# Mutational analysis of a minibinder against a DUF4406 domain-containing protein

The target, a DUF4406 domain-containing protein from Bacillota, is represented by this sequence: MKKLFISCPMKDKSNAEIIETRNTILERVKLATGEDDLELIDSFFQGAPHDATPLWFLGKSLELLSTADIVAFGPDWDKYRGCKMEHECAKKYGFKILLPEDYYPHCCG

The starting design is a 90-residue minibinder: SMTYEELKEYAIETFKQYTKNKLMREIAEEMAERVKKRKTAEELEDLVKKLEKIRKEVSEKREDDDAMIYHINQMIDLIEKLKELKEAEQ

Here is the predicted structure of the unmutated complex.
Amino acid sequence: MKKLFISCPMKDKSNAEIIETRNTILERVKLATGEDDLELIDSFFQGAPHDATPLWFLGKSLELLSTADIVAFGPDWDKYRGCKMEHECAKKYGFKILLPEDYYPHCCG
Amino acid sequence: SMTYEELKEYAIETFKQYTKNKLMREIAEEMAERVKKRKTAEELEDLVKKLEKIRKEVSEKREDDDAMIYHINQMIDLIEKLKELKEAEQ
């Protein structure tokens, strides 16, 4: 079973909206890759320390990303520091990367 | 499963744990005081709406602060659960 890590911004989103976005991306990636047996890595934390910093969250995200077979990035990922850093790590360490245009086709591809 | 009063005490104590980030501490202290005084589901919903507005303002005015967004969402979820329990009590 292959594992998918999703990097997606949280800006002005509820926890429910974040979960819905991740599930939508998972289904789109399954369609785009033909991977019917793709499991989403649970990167939605509970119980983070109350003094957790953005860097703390990035560190935990990179631990989870390291276990992925596919790393997908959400819409507008390149406008957000955390997503851009996760992308650079995924790129430099040779992960399979999907960008929004790879799974959200429109008339011009 | 927690009763309303147990969850209320848990929420207030949780909000008091925000000590390092000044803005987050101020938000959490205010929410702790307001949760302590709120008596109805409608009043709790008003707190959720205030936090949603704060989340929007933080998102617009600060660089990517995933930590602050995460913590505000945790507060919203706790207060929404309090609202649900209050609605179930008669």

The site centres on two target stretches, M10 to N15 and F45 to F57, together with Y80 and R81. The binder's first helix and the following loop meet target H50 and D51, its third helix lies against target K11 to K13, and the next loop reaches target Y80 and R81. Its fourth helix bridges the two main stretches.

All structures and binding effects described here are computed rather than measured. Each mutant is built from, and compared with, the current lead, which is initially the starting design.

## 1. Positions 71 and 77

Changing H to T at position 71 and D to F at position 77 is predicted to impair binding severely. In the lead, binder H71 rests against target H50, and binder D77 hydrogen-bonds to target N15. Phenylalanine cannot keep that bond, but the mutant has no reliable placement and the two effects cannot be separated.

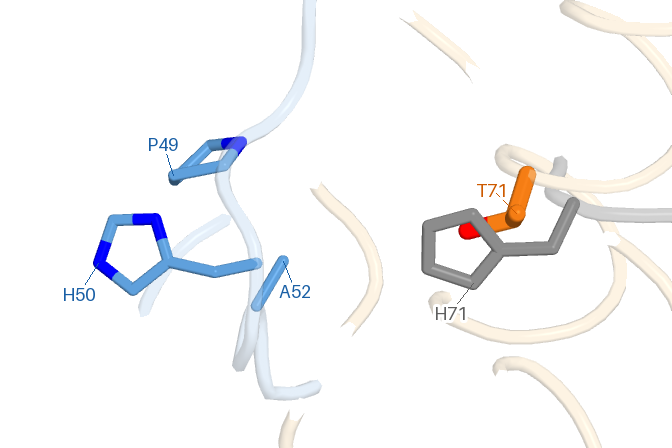
H to T at position 71 near target P49, H50 and A52, with the old side chain gray, the new one orange and target residues blue. These views use one predicted model apiece and draw its polar contacts as dashes; a bond that most other predictions lack is treated as absent in the text.

## 2. Positions 55 and 59

R to D at position 55 with S to K at position 59 is predicted to impair binding greatly. Binder R55 originally forms a salt bridge with target D12, while binder S59 hydrogen-bonds to target K11 and D12. Charge repulsion and crowding are plausible causes, although the mutant complex is too uncertain to show either.

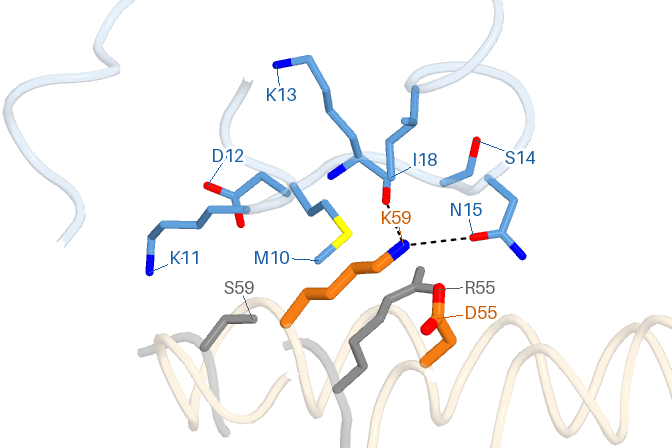
R to D at position 55 and S to K at position 59, beside target M10 to N15.

## 3. Positions 55 and 56

Together, R to V at position 55 and K to L at position 56 are predicted to impair binding sharply. Both original side chains are positive and touch target D12. Their hydrophobic replacements presumably leave that carboxylate without a partner, though no dependable arrangement emerges.

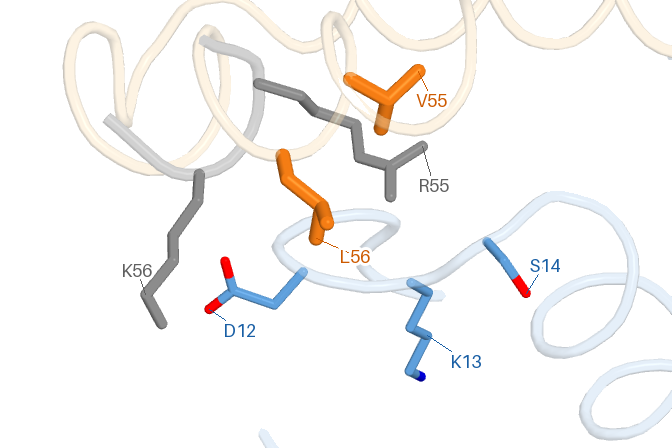
R to V at position 55 and K to L at position 56, near target D12, K13 and S14.

## 4. Positions 55 and 67

R to K at position 55, combined with A to I at position 67, is predicted to impair binding heavily. The new contacts cannot be assigned. Lysine keeps the charge but may miss arginine's geometry at target D12, and isoleucine may be too large where binder A67 fits against target T53, P54 and F57.

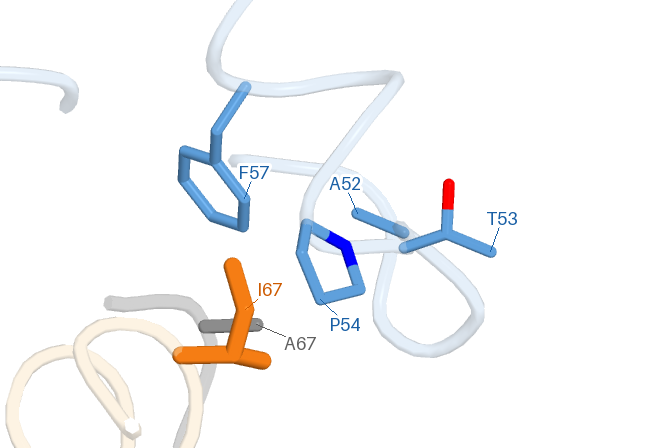
A to I at position 67, facing target A52, T53, P54 and F57.

## 5. Position 17

Mutation of Q to K at position 17 is predicted to leave binding essentially unchanged. Both long side chains lie against target H50 from the first helix, so the added charge seems to offer little. Binder Y70 gains a hydrogen bond to the target F45 backbone, but the mutation is not retained.

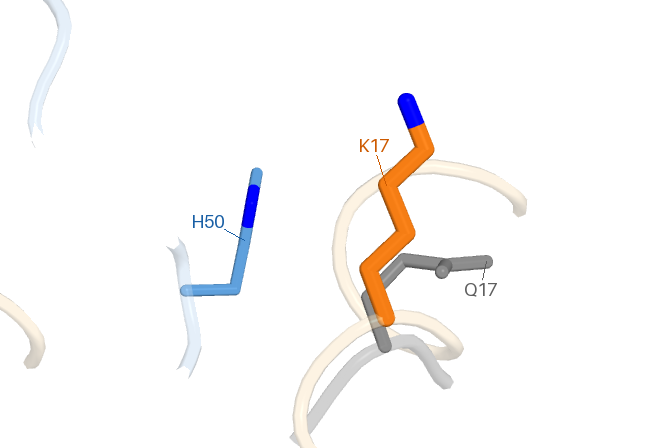
Q to K at position 17, beside target H50.

## 6. Position 46

D to E at position 46 has no appreciable predicted effect on binding and is set aside. Neither acid makes a lasting target contact from this part of the third helix. The bond from binder Y70 to the target F45 backbone appears again, without evident benefit.

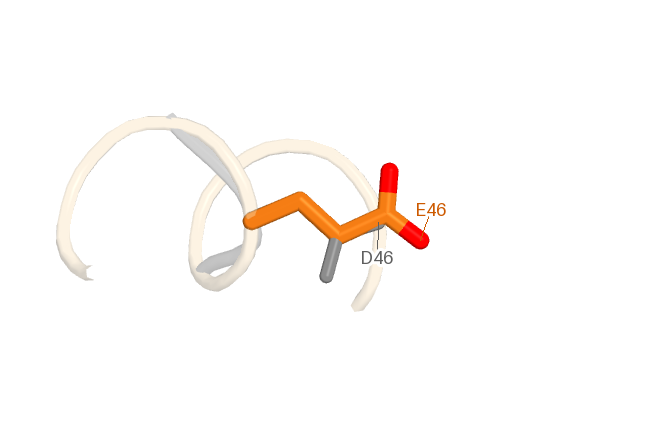
D to E at position 46, with no target residue close enough to draw.

## 7. Positions 56 and 77

K to R at position 56 and D to Q at position 77 are jointly predicted to impair binding severely. In the lead, binder K56 touches target D12 and binder D77 bonds to target N15. The mutant cannot be placed with confidence, so contacts do not explain why these modest substitutions cost so much.

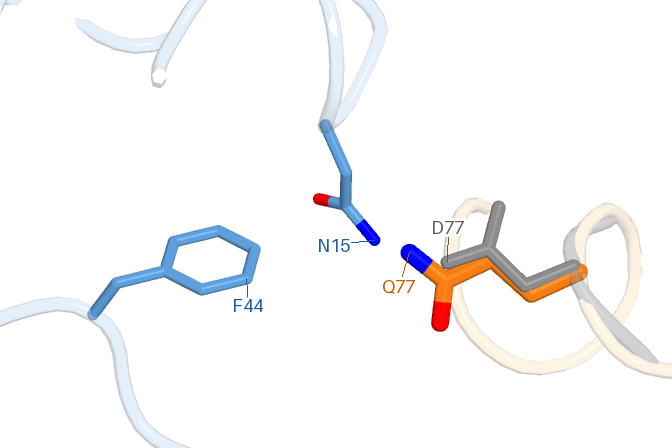
D to Q at position 77 near target N15 and F44, with the mutant laid onto the earlier design's pose.

## 8. Positions 17 and 70

Pairing Q to R at position 17 with Y to F at position 70 is predicted to impair binding. Binder Q17 lies against target H50, while binder Y70 sits among target F45, A48 and F57 and hydrogen-bonds to the G47 and A48 backbone. Losing the hydroxyl may matter, but that change is not isolated and the resulting geometry is uncertain.

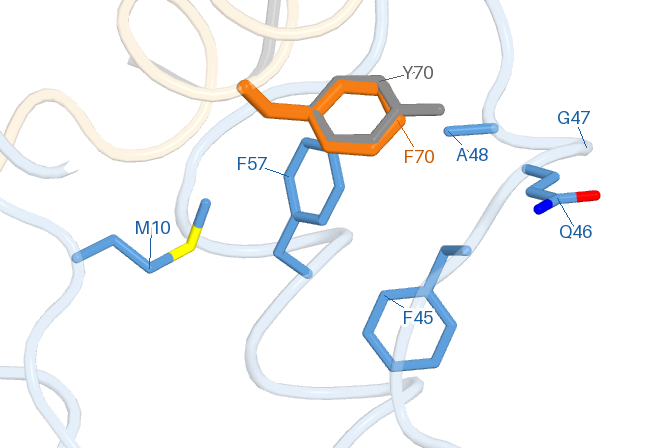
Y to F at position 70, among target M10, F45, G47, A48 and F57.

## 9. Position 63

With E to W at position 63, predicted binding stays about the same, and the lead stands. The loop glutamate only grazes target R81, whereas tryptophan leans on target Y80. New hydrogen bonds link binder T19 to target D51 and binder Y70 to target F45, apparently with little net value.

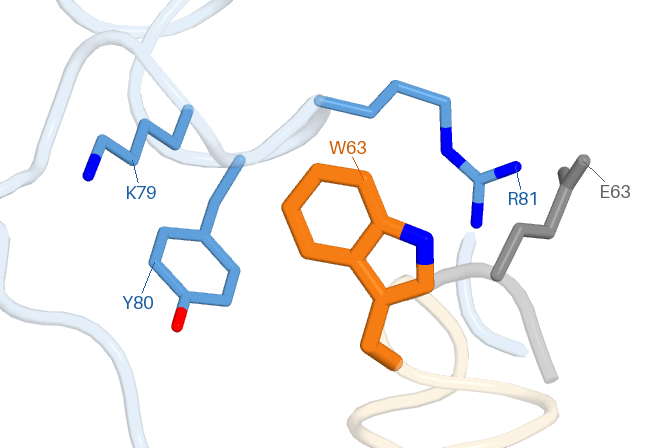
E to W at position 63, near target K79, Y80 and R81.

## 10. Position 63

E to P at position 63 is predicted to improve binding greatly, and this mutant becomes the current lead. Proline merely brushes target Y80, as glutamate does R81. Elsewhere, binder S59, Y70 and H71 gain hydrogen bonds to the target backbone at K11, F45 and A52, respectively, while packing is lost between binder S59 and target K11 and between binder D64 and target Y80. Because proline restricts the backbone, it may act by holding the loop and its flanking helices in a favorable arrangement.

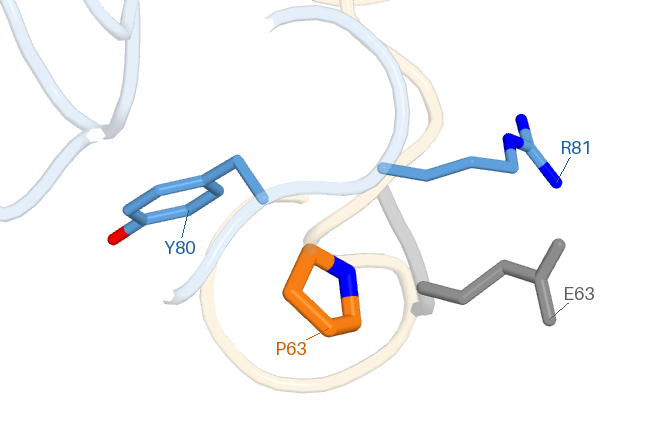
E to P at position 63, beside target Y80 and R81.

## 11. Positions 52 and 69

E to Q at position 52 with I to L at position 69 is predicted to improve binding, and both mutations are carried forward. Binder residue 52 still scarcely reaches target D12, and residue 69 still meets target M10. Binder P63 now settles against target Y80, and binder S59 exchanges hydrogen bonds to the target backbone for packing against K11. Removing a negative charge near target D12 may help, but neither mutation is tested alone.

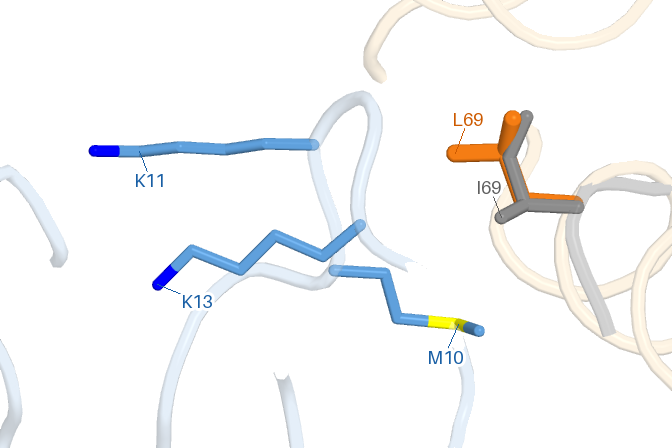
I to L at position 69, near target M10, K11 and K13.

## 12. Position 70

On its own, Y to Q at position 70 is predicted to impair binding severely. In the current lead, this tyrosine lies against target M10, A48 and F57. No credible complex is obtained with glutamine, which suggests that this hydrophobic patch needs a large ring.

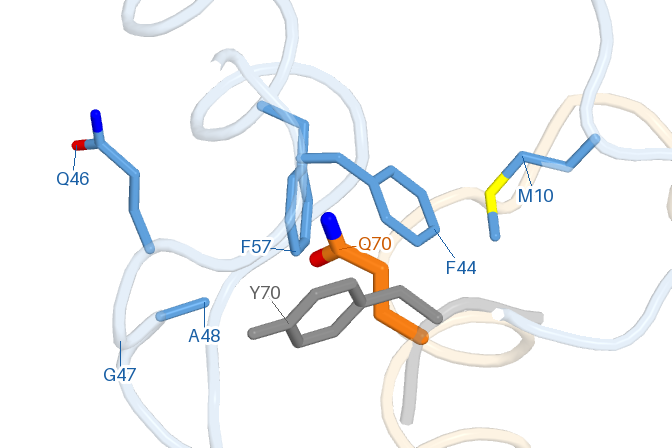
Y to Q at position 70 near target M10, A48 and F57, with the mutant laid onto the earlier design's pose.

## 13. Position 55

The single mutation R to T at position 55 is predicted to impair binding greatly. Arginine pairs with target D12 and lies along K13, whereas threonine keeps no persistent contact. Binder K56 and S59 also lose target D12, and binder L69 loses target M10, although binder H71 gains target F57. The arginine therefore appears to anchor this whole edge of the interface.

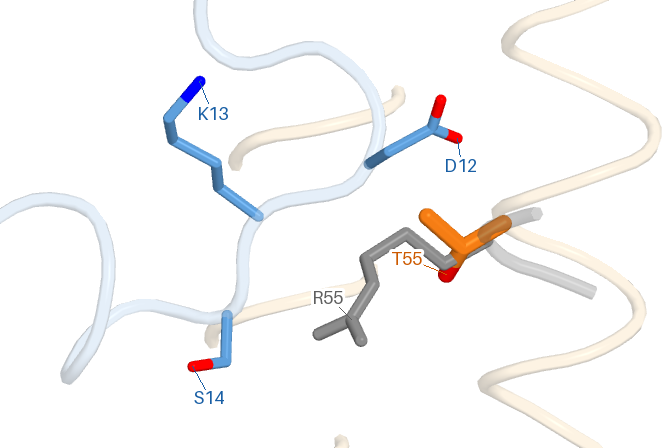
R to T at position 55, facing target D12, K13 and S14.

## 14. Positions 66 and 71

Introducing D to W at position 66 and H to Q at position 71 is predicted to impair binding. Aspartate only skims target M10 and P54, while tryptophan covers M10 and F57, perhaps displacing binder Y70, which leaves target M10 and bonds to the A48 backbone. Glutamine bonds to the target H50 backbone but lacks histidine's H50 packing and A52 bond. Either exchange could be responsible.

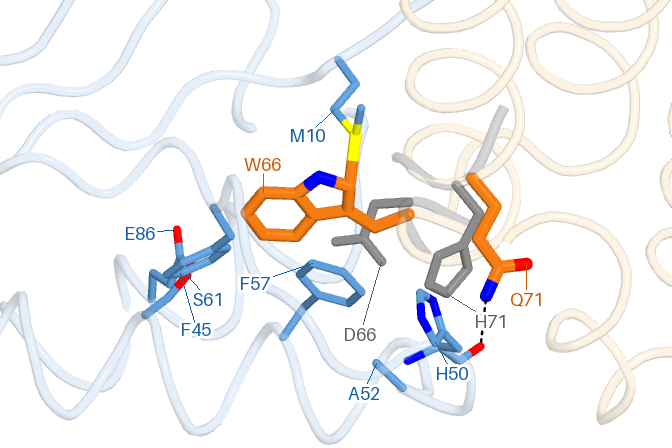
D to W at position 66 and H to Q at position 71, near target M10, H50, A52 and F57.

## 15. Positions 17 and 55

Q to R at position 17 plus R to Y at position 55 is predicted to impair binding sharply. Binder residue 17 still touches target H50 but loses the lead's hydrogen bond to it. Tyrosine contacts target D12 and K13 and bonds to the M10 and K13 backbone, yet these neutral interactions seem a poor substitute for the salt bridge.

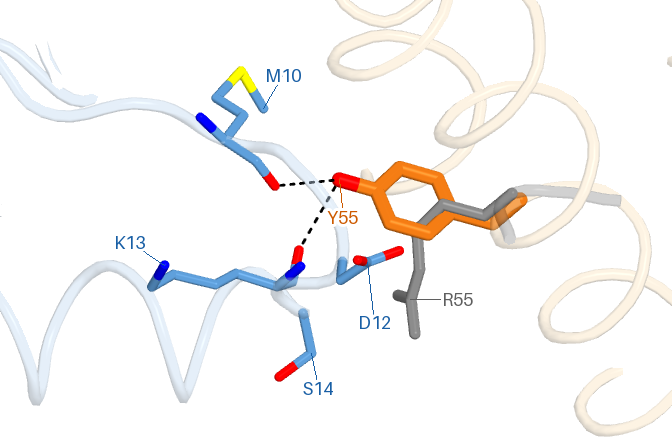
R to Y at position 55, beside target M10, D12, K13 and S14.

## 16. Positions 69 and 80

L to I at position 69 with E to Y at position 80 is predicted to make little difference to binding, and neither is kept. Both isomers reach target M10, and binder residue 80 has no stable target contact in either form. This hints, without proof, that the gain in mutant 11 owes more to position 52.

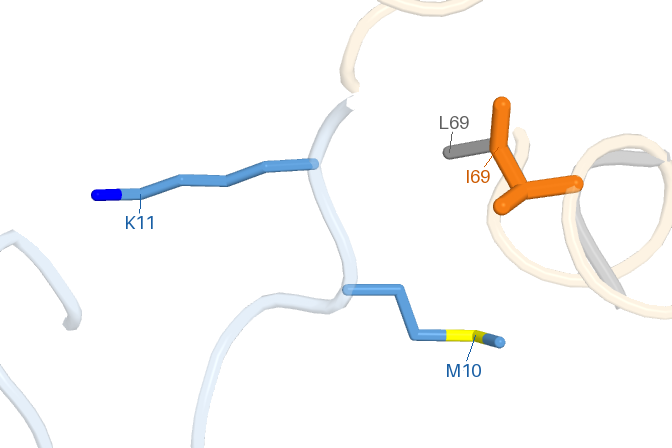
L to I at position 69, next to target M10 and K11.

## 17. Positions 63 and 66

Changing P to E at position 63 and D to E at position 66 is predicted to impair binding. Binder E66 gains a salt bridge to target R81, but binder residue 63 leaves target Y80 and binder Y70 leaves target M10. Given mutant 10, the missing proline is the likelier cause.

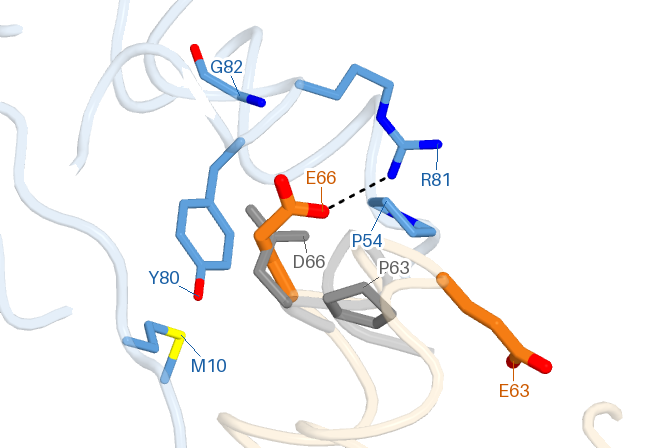
P to E at position 63 and D to E at position 66, near target M10, P54, Y80 and R81.

## 18. Positions 17 and 64

Q to T at position 17 alongside D to W at position 64 is predicted to impair binding. Threonine preserves glutamine's packing and hydrogen bond with target H50. Tryptophan still touches target R81 but loses the hydrogen bonds that binder D64 makes there, which makes position 64 the more probable source.

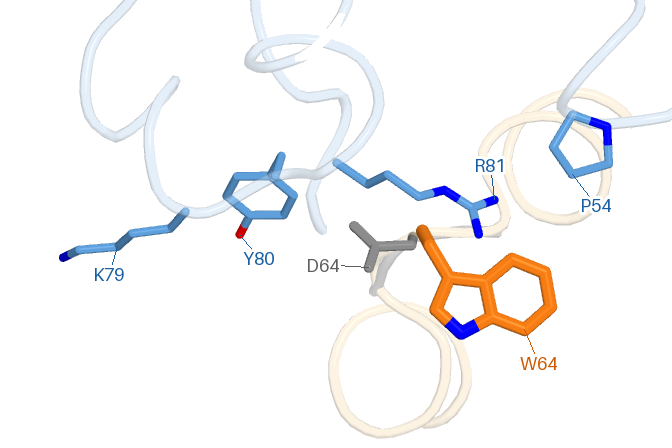
D to W at position 64, near target P54, K79, Y80 and R81.

## 19. Positions 20 and 55

K to S at position 20 with R to D at position 55 is predicted to impair binding severely. The mutant's orientation is unresolved. Serine may fall short of target D51, which binder K20 touches, and aspartate probably repels target D12, consistent with the other mutants lacking binder R55.

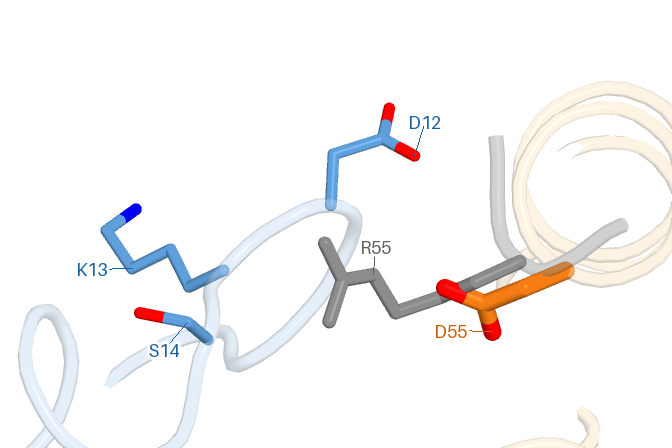
R to D at position 55, opposite target D12, K13 and S14.

## The resulting design and the target's preferences

The best design overall is mutant 11, which carries E to Q at position 52, E to P at position 63 and I to L at position 69. Its interface is modelled with confidence, and it is predicted to bind far better than the starting design.

Its sequence is: SMTYEELKEYAIETFKQYTKNKLMREIAEEMAERVKKRKTAEELEDLVKKLQKIRKEVSEKRPDDDAMLYHINQMIDLIEKLKELKEAEQ

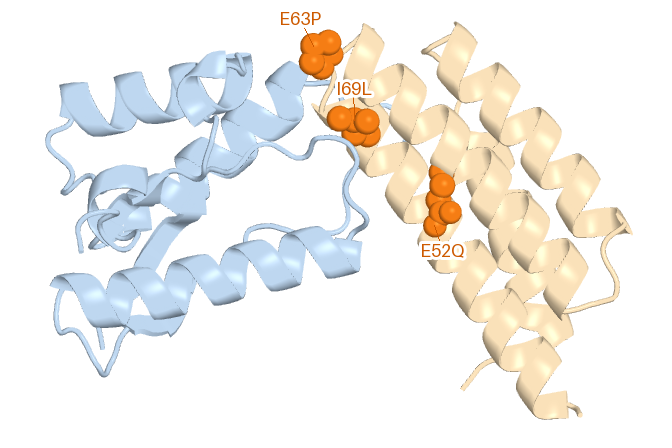
The final complex, with the target pale blue, the binder pale orange and side chains that differ from the start as orange spheres.

The predictions most clearly favor two binder anchors: an arginine at position 55 to pair with target D12, and a tyrosine at position 70 to cover target M10, A48 and F57. Proline at position 63 gives the only isolated gain, probably by shaping the loop. Less directly, they favor keeping binder D64 at target R81, a small residue 67 against target P54, binder H71 at target H50, binder D77 at target N15, and a neutral residue 52, a lysine at 56 and a serine at 59 near target D12.

Binder position 69 appears to accept leucine or isoleucine, and position 17 glutamine or lysine. The predictions disfavor replacing either anchor, placing negative charge opposite target D12, and adding bulk at the expense of existing hydrogen bonds or packing.